# Mutations in a minibinder against a Fibrobacter intestinalis HPt domain

The starting design was an 87-residue helical minibinder modelled against an HPt domain-containing protein from Fibrobacter intestinalis, with its first and third helices facing the target.

Target sequence: MLSLLERFLNKFAADRSIYEQLVKSLAEKDAKGALAASHSLKGMTANLSMLKLSELFARQVAFFRTDRFEEASAMMPEIDDEFHRMIVLIEE

Starting binder sequence: SSSPPEANLSPEERARRGEEALRALVELLRYKRKLLRIREAGPGPSDRARIEELKRLARESVEKMRRLSPILWEEFRPEIEEFLREI

Backbone model:
């Protein structure tokens, strides 16, 4: 059995890895990749009780699913602020 | 606490409770690290009161986390229960 610390850090590292994939997909205009990453992050952040962040990804997913790529991309300042607030919460 | 809190909570209230549960998990990890540091340093009699306070705080954090986010509790339940057996 992994320790509590190892389990938590593994899950949070996975969140950060998928977030990097989201940013990369947006920069490359890869709507399919961005949707996949955003959808994964919605579930992963909900699983860690980061419900405000999860709701932001849910809204972003809805934009991707209706072919509103620029509106999904325009959410990134708000999403980035909240994601980094969660990083600060966890690393303090 | 006879009625389900989620049925009466706004989405914003659910988010605040979830975040507080996550803070409780981070606190628990911090208490665990402090206990490990004391163990590694070779605890003496003067450490006894501090060790017992850290254990009490860890148990309080677990109760808070479990109350505020059943989802987060169930995700880490095996690891938390193992930690509680060790202290």
């Amino acid at each position: 059995m992994l320790s509590l610390l190892e389990r938590f850090l593994n899950k949070f590292a996975a969140d950060r890895s998928i977030y990097e994939q989201l940013v990369k997909s947006l920069a490359e205009k890869d709507a399919k990749g961005a949707l996949a990453a955003s959808h994964s992050l919605k579930g992963m952040t909900a699983n860690l009780s980061m419900l405000k962040l999860s709701e932001l990804f849910a809204r972003q997913v809805a934009f991707f699913r209706t072919d509103r790529f620029e509106e999904a991309s325009a959410m990134m300042p708000e999403i980035d602020d909240e994601f980094h607030r969660m990083i600060v919460l966890i690393e303090e | 606490s006879s009625s389900p809190p989620e049925a009466n909570l706004s989405p914003e209230e659910r988010a605040r409770r979830g975040e507080e549960a996550l803070r409780a998990l981070v606190e628990l990890l911090r208490y665990k690290r402090k206990l490990l540091r004391i163990r590694e340093a070779g605890p003496g009699p003067s450490d006894r009161a501090r060790i017992e306070e850290l254990k009490r705080l860890a148990r309080e954090s677990v109760e808070k986390m479990r109350r505020l986010s059943p989802i987060l509790w169930e995700e880490f339940r095996p690891e938390i229960e193992e930690f509680l057996r060790e202290i």

The binder's Leu22, Leu25, Val26, Leu29, Leu72 and Phe76 covered a hydrophobic surface formed by the target's Leu4, Leu5, Phe8, Leu48, Met50, Leu89 and Ile90, with salt bridges at the margins. All structures and outcomes here were computed, and none is an experimental finding. Each design mutated the baseline, the best binder up to that point.

## Design 1

Alanine, proline and glutamate were put in place of Val26, Glu75 and Phe76, respectively. Val26 had touched target Ile90, Glu75 had paired with target Arg7 and Lys11, and Phe76 had rested on target Leu4, Arg7, Phe8, Lys11 and Leu48.

This variant was predicted to bind less tightly than the baseline. Glu76 took over the salt bridges but lacked the Phe8 and Leu48 contacts. Lost hydrophobic packing may have contributed, as may proline's strain on the helix.

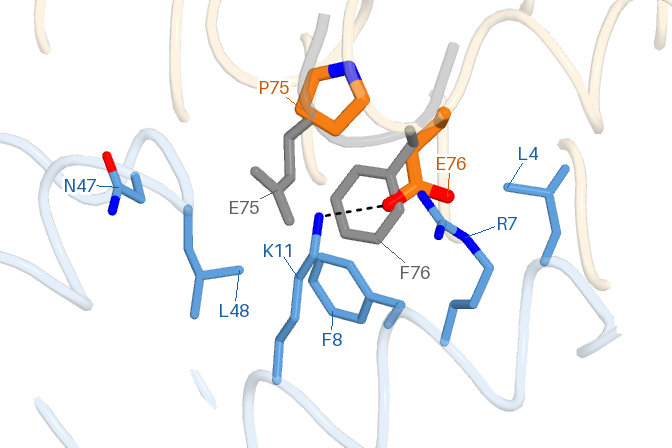
Glu76 and Pro75 near target Arg7, Phe8 and Lys11, with old side chains gray, new ones orange and target residues blue. Throughout, dashed lines are the polar contacts of just the one model drawn; some don't hold up in repeat predictions, and the text doesn't count them.

## Design 2

Isoleucine stood in place of both Leu28 and Glu75, and valine in place of Leu72. Leu28 had contacted target Leu4, Leu72 target Leu48 and Ser49, and Glu75 target Arg7 and Lys11.

According to the prediction, the binder became far worse at holding the target. No reliable complex emerged, leaving the responsible mutation unidentified.

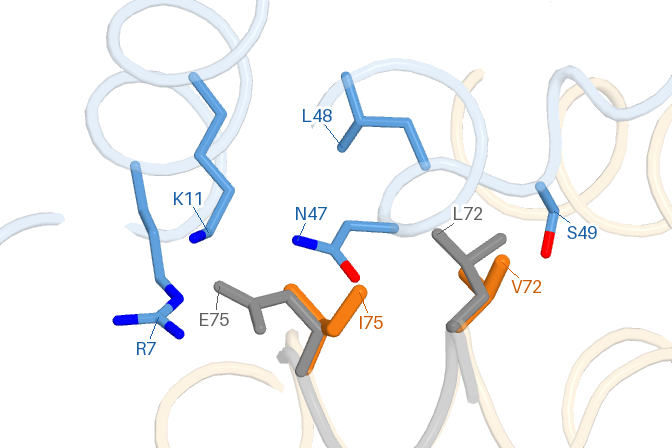
Ile75 and Val72 with target Arg7, Lys11, Leu48 and Ser49.

## Design 3

This design had lysine in place of Arg30, alanine in place of Ile71 and threonine in place of Ile80. Arg30 had hydrogen-bonded to the backbone of target Glu92, Ile71 had grazed target Ala46 and Asn47, and Ile80 had contacted target Leu4.

In terms of predicted binding, this was an improvement, and all three mutations entered the baseline. Lys30 lay against Glu92, Ala71 made no lasting contact, and Thr80 only brushed Leu4. Binder Gly18 gained a backbone hydrogen bond to target Ser49 as binder Ser69 lost its own bond there, and binder Arg33 met target Leu5. The binder may have settled slightly differently, but no single mutation could be credited.

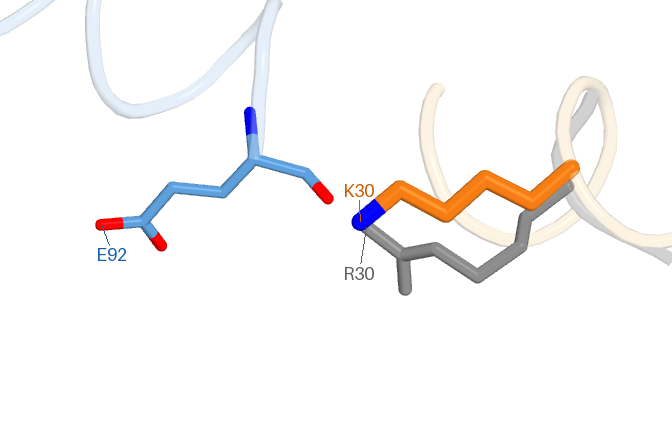
Lysine in place of Arg30, with target Glu92.

## Design 4

Alanine, tyrosine and lysine were put in place of Ser69, Phe76 and Pro78. Ser69 and Pro78 had lightly touched target Ser49 and Met1, respectively, while Phe76 had covered the patch around target Phe8.

The calculation suggested much poorer binding. Tyr76 retained only target Leu4, and Ala69 and Lys78 had no stable partners. The added hydroxyl may have suited this hydrophobic site badly, although it was not tested alone.

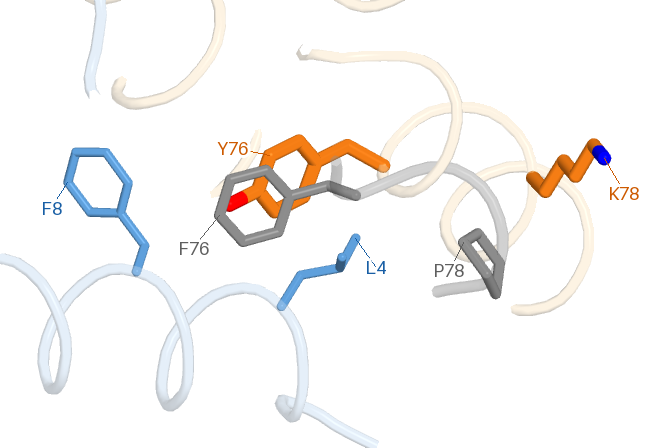
Tyr76 and Lys78 with target Leu4 and Phe8, the old binder superposed on the new pose.

## Design 5

Arginine, aspartate and isoleucine stood in place of Ala15, Glu19 and Val26. Ala15 had skimmed target Leu51 and Lys52, Glu19 had paired with target Arg85 and touched target Leu89, and Val26 had met target Ile90.

The variant was expected to bind far less tightly than the baseline. Asp19 kept the salt bridge but lost Leu89, which Ile26 now reached. Arg15 lay against Lys52 and near Arg85, so repulsion between positive charges was one possible cause.

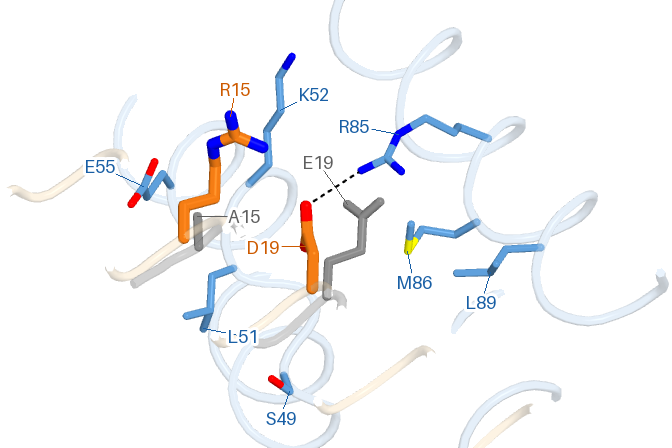
Asp19 and Arg15 with target Lys52, Arg85 and Leu89.

## Design 6

The only mutation was tyrosine in place of Val26, which had rested against target Ile90.

By the prediction, the binder held the target much more poorly. Its position could not be established, but the ring was plausibly too bulky for this space.

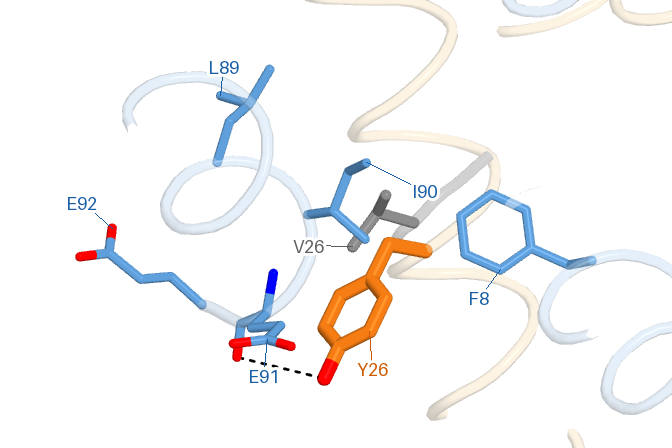
Tyrosine in place of Val26, with target Phe8, Leu89 and Ile90.

## Design 7

Leucine was put in place of Lys32, which had lain against target Leu4.

For modelled binding, this was a large step backward. Leu32 hardly reached Leu4, and binder Leu28 and Arg33 lost target Leu4 and Leu5, respectively, although binder Leu36 gained target Met1. Leucine's shape apparently fitted this edge poorly.

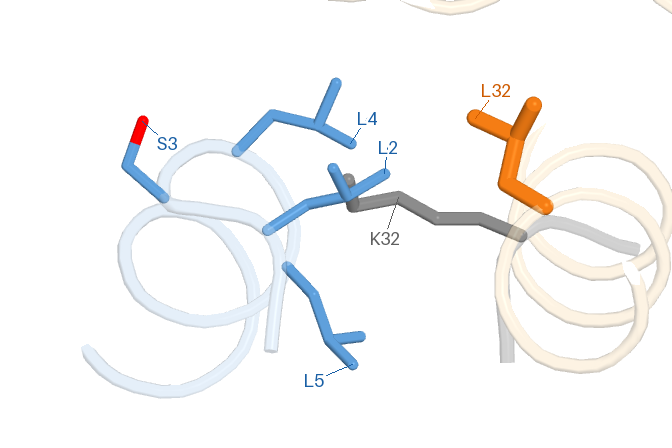
Leucine in place of Lys32, with target Leu4 and Leu5.

## Design 8

This design had leucine in place of Val26, the neighbor of target Ile90.

The calculation pointed to essentially unchanged binding, and valine was retained. Leu26 also reached target Phe8 and Leu89, while binder Glu75 lost contact with target Asn47. The site seemed to accept a somewhat larger aliphatic group without rewarding it.

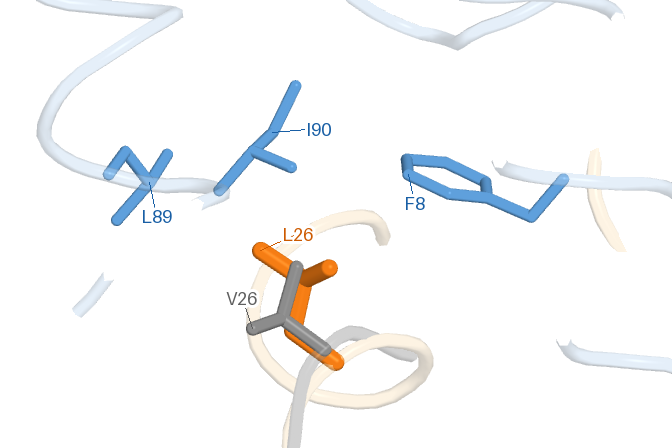
Leucine in place of Val26, with target Phe8, Leu89 and Ile90.

## Design 9

Asparagine stood in place of Leu72, which had nestled against target Leu48 and Ser49.

This variant was predicted to bind much less tightly than the baseline. Asn72 only grazed target Ala46 and Ser49, the binder shifted, and its Leu22 and Leu25 left target Phe8. Leucine's size and hydrophobicity had probably helped anchor the pose.

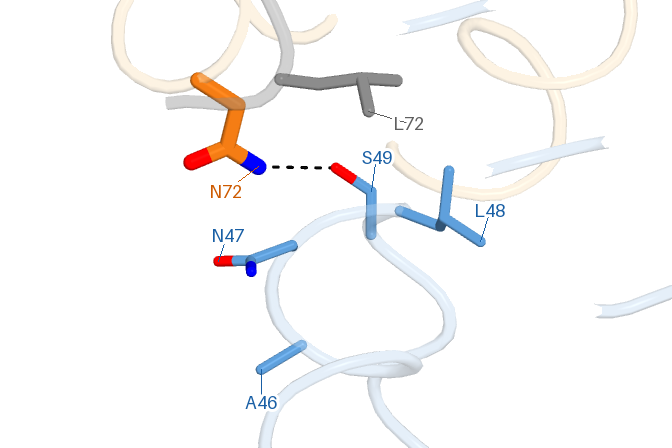
Asparagine in place of Leu72, with target Ala46, Leu48 and Ser49.

## Design 10

Aspartate was put in place of Glu79, which had contacted target Met1, Ser3 and Leu4 and both packed and paired with target Arg7.

According to the model, the binder became worse at holding the target. Asp79 kept the salt bridge but no longer packed against Met1 or Arg7, suggesting that length mattered as well as charge.

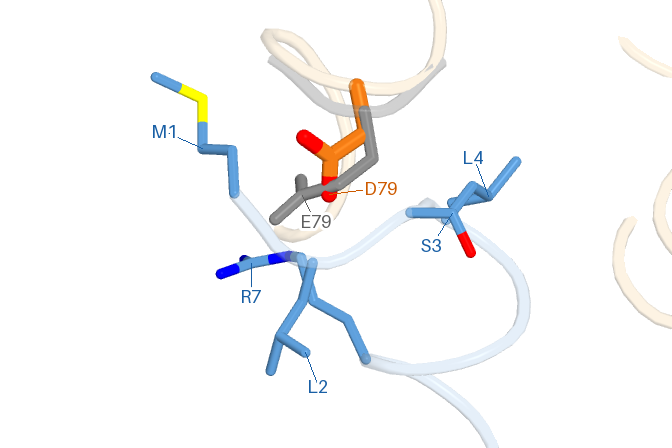
Aspartate in place of Glu79, with target Met1, Ser3, Leu4 and Arg7.

## Design 11

The mutation was leucine in place of Phe76, whose ring had contacted target Leu4, Arg7, Phe8, Lys11 and Leu48.

In predicted binding, this was a major loss relative to the baseline. Leu76 kept these partners except Leu48, and binder Leu29 lost target Phe8. The smaller side chain probably underfilled a site suited to an aromatic ring.

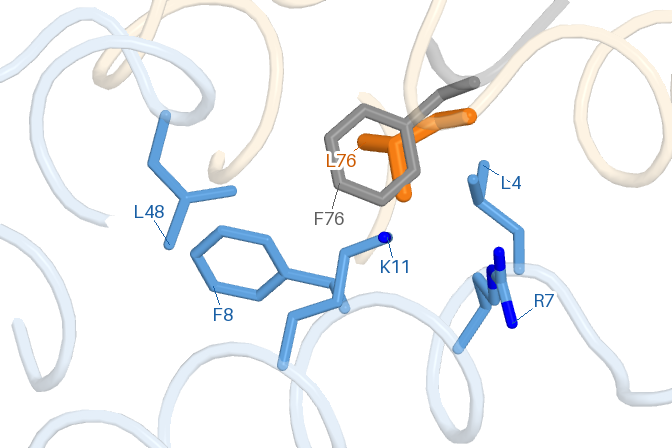
Leucine in place of Phe76, with target Leu4, Phe8 and Leu48.

## Design 12

Methionine stood in place of Glu75, which had formed salt bridges with target Arg7 and Lys11 and a hydrogen bond with target Asn47.

The calculation indicated poorer binding. Met75 preserved the packing and a backbone hydrogen bond to Arg7, so the loss likely reflected the missing carboxylate interactions.

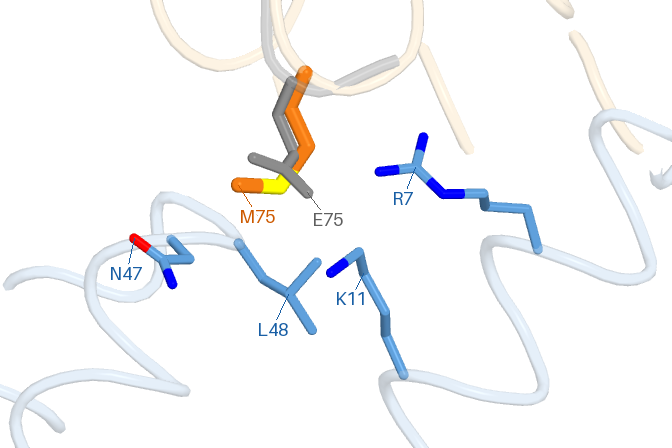
Methionine in place of Glu75, with target Arg7, Lys11 and Asn47.

## Design 13

Leucine, isoleucine and arginine were put in place of the binder's Arg23, Leu72 and Glu82. These had contacted, respectively, target Leu89, target Leu48 and Ser49, and target Met1.

Predicted binding was far weaker than for the baseline. No trustworthy pose was found, and the mutations' effects could not be separated.

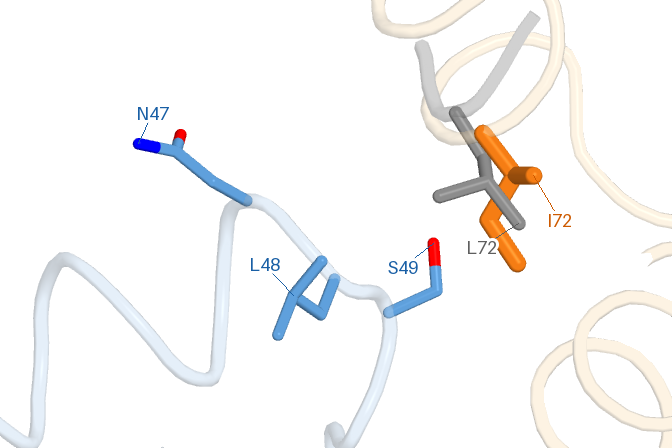
Isoleucine in place of Leu72, with target Asn47, Leu48 and Ser49.

## Design 14

Glutamate, phenylalanine and glutamine stood in place of the binder's Leu29, Arg33 and Glu82. Leu29 had touched target Leu4, Leu5 and Phe8, Arg33 target Leu5, and Glu82 target Met1.

The model made this binder much worse at holding the target, and its placement was uncertain. Burying Glu29's charge among hydrophobic residues was a plausible but untested explanation.

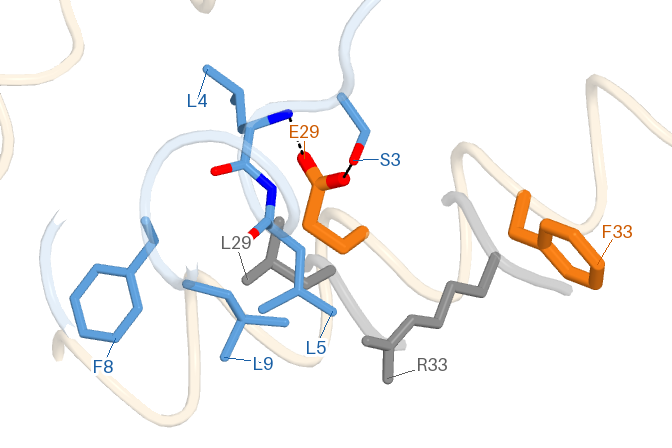
Glu29 and Phe33 with target Leu4, Leu5 and Phe8.

## Design 15

This design had lysine in place of Glu79, which had paired with target Arg7 and lain along target Met1, Ser3 and Leu4.

In terms of computed binding, it was a step backward. Lys79 hydrogen-bonded to the backbone of target Leu2 but lost Met1 and Arg7. As with aspartate, reduced engagement of those residues may have been responsible.

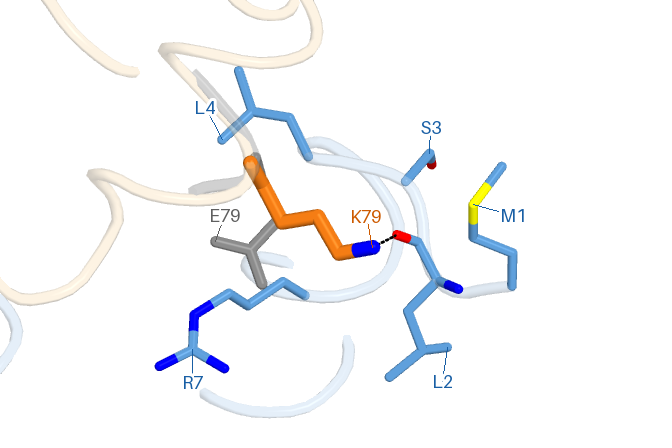
Lysine in place of Glu79, with target Leu2, Ser3, Leu4 and Arg7.

## Design 16

Tyrosine, arginine and aspartate were put in place of Leu25, Leu72 and Glu75. Leu25 had contacted target Leu4 and Phe8, Leu72 target Leu48 and Ser49, and Glu75 target Arg7, Lys11 and Asn47.

The calculation suggested far poorer binding and gave no dependable arrangement. Larger, more polar groups at positions 25 and 72 may have disrupted the hydrophobic center.

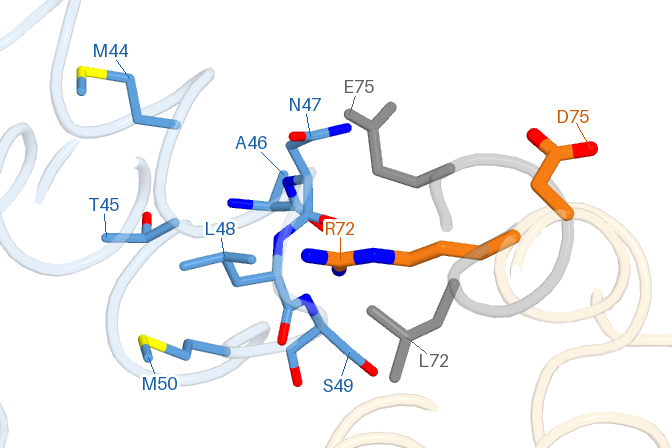
Asp75 and Arg72 with target Asn47, Leu48 and Ser49, the variant superposed on the earlier pose.

## Design 17

Isoleucine stood in place of Lys32, which had contacted target Leu4.

This variant was predicted to bind more tightly than the baseline, and the mutation was kept. Ile32 packed against target Met1 and Leu4, while binder Leu35 reached Met1 and binder Leu36 reached Met1 and target Leu2. Since leucine had fared badly here, the gain probably depended on isoleucine's branching as well as its hydrophobicity.

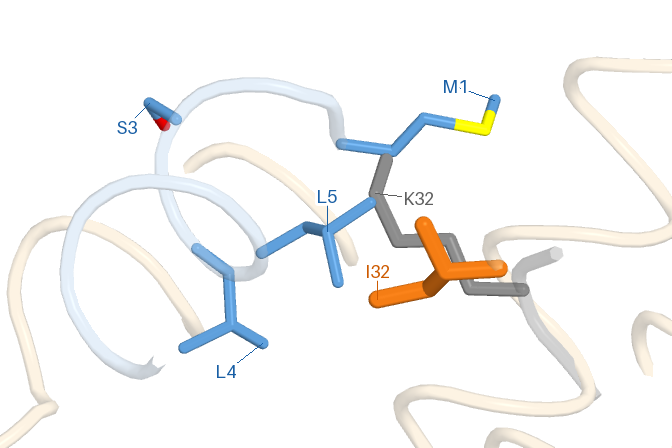
Isoleucine in place of Lys32, with target Met1 and Leu4.

## What the predictions favored

Design 17 was the best overall, differing from the start by Lys30, Ile32, Ala71 and Thr80. Its interface was modelled with confidence, and its predicted binding was far better than the starting design's.

Final binder sequence: SSSPPEANLSPEERARRGEEALRALVELLKYIRKLLRIREAGPGPSDRARIEELKRLARESVEKMRRLSPALWEEFRPETEEFLREI

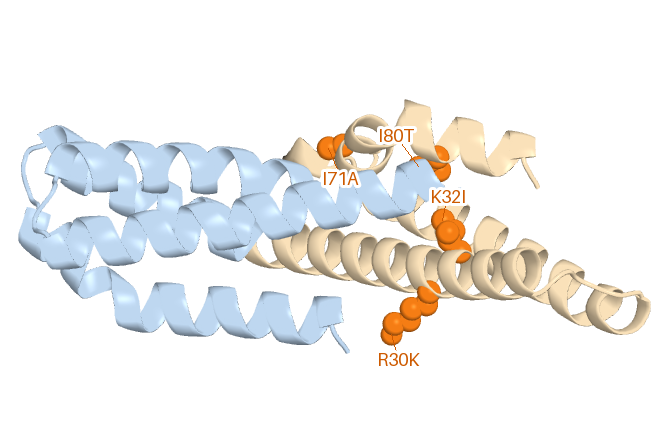
The final complex, with the target pale blue, the binder pale orange and the mutated side chains as orange spheres.

The predictions favored a closely fitted hydrophobic center, with binder Phe76 against target Phe8 and Leu48, Leu72 against target Leu48 and Ser49, and Leu22, Leu25 and Leu29 around target Phe8. At the margins they favored glutamate at binder positions 75 and 79, facing the target's basic patch of Arg7 and Lys11, and isoleucine at 32, against target Met1 and Leu4. Position 26 accepted valine or leucine. The predictions disfavored tyrosine at 26, leucine at 32 or 76, asparagine at 72, removing the charge at 75, and shortening the side chain or reversing its charge at 79.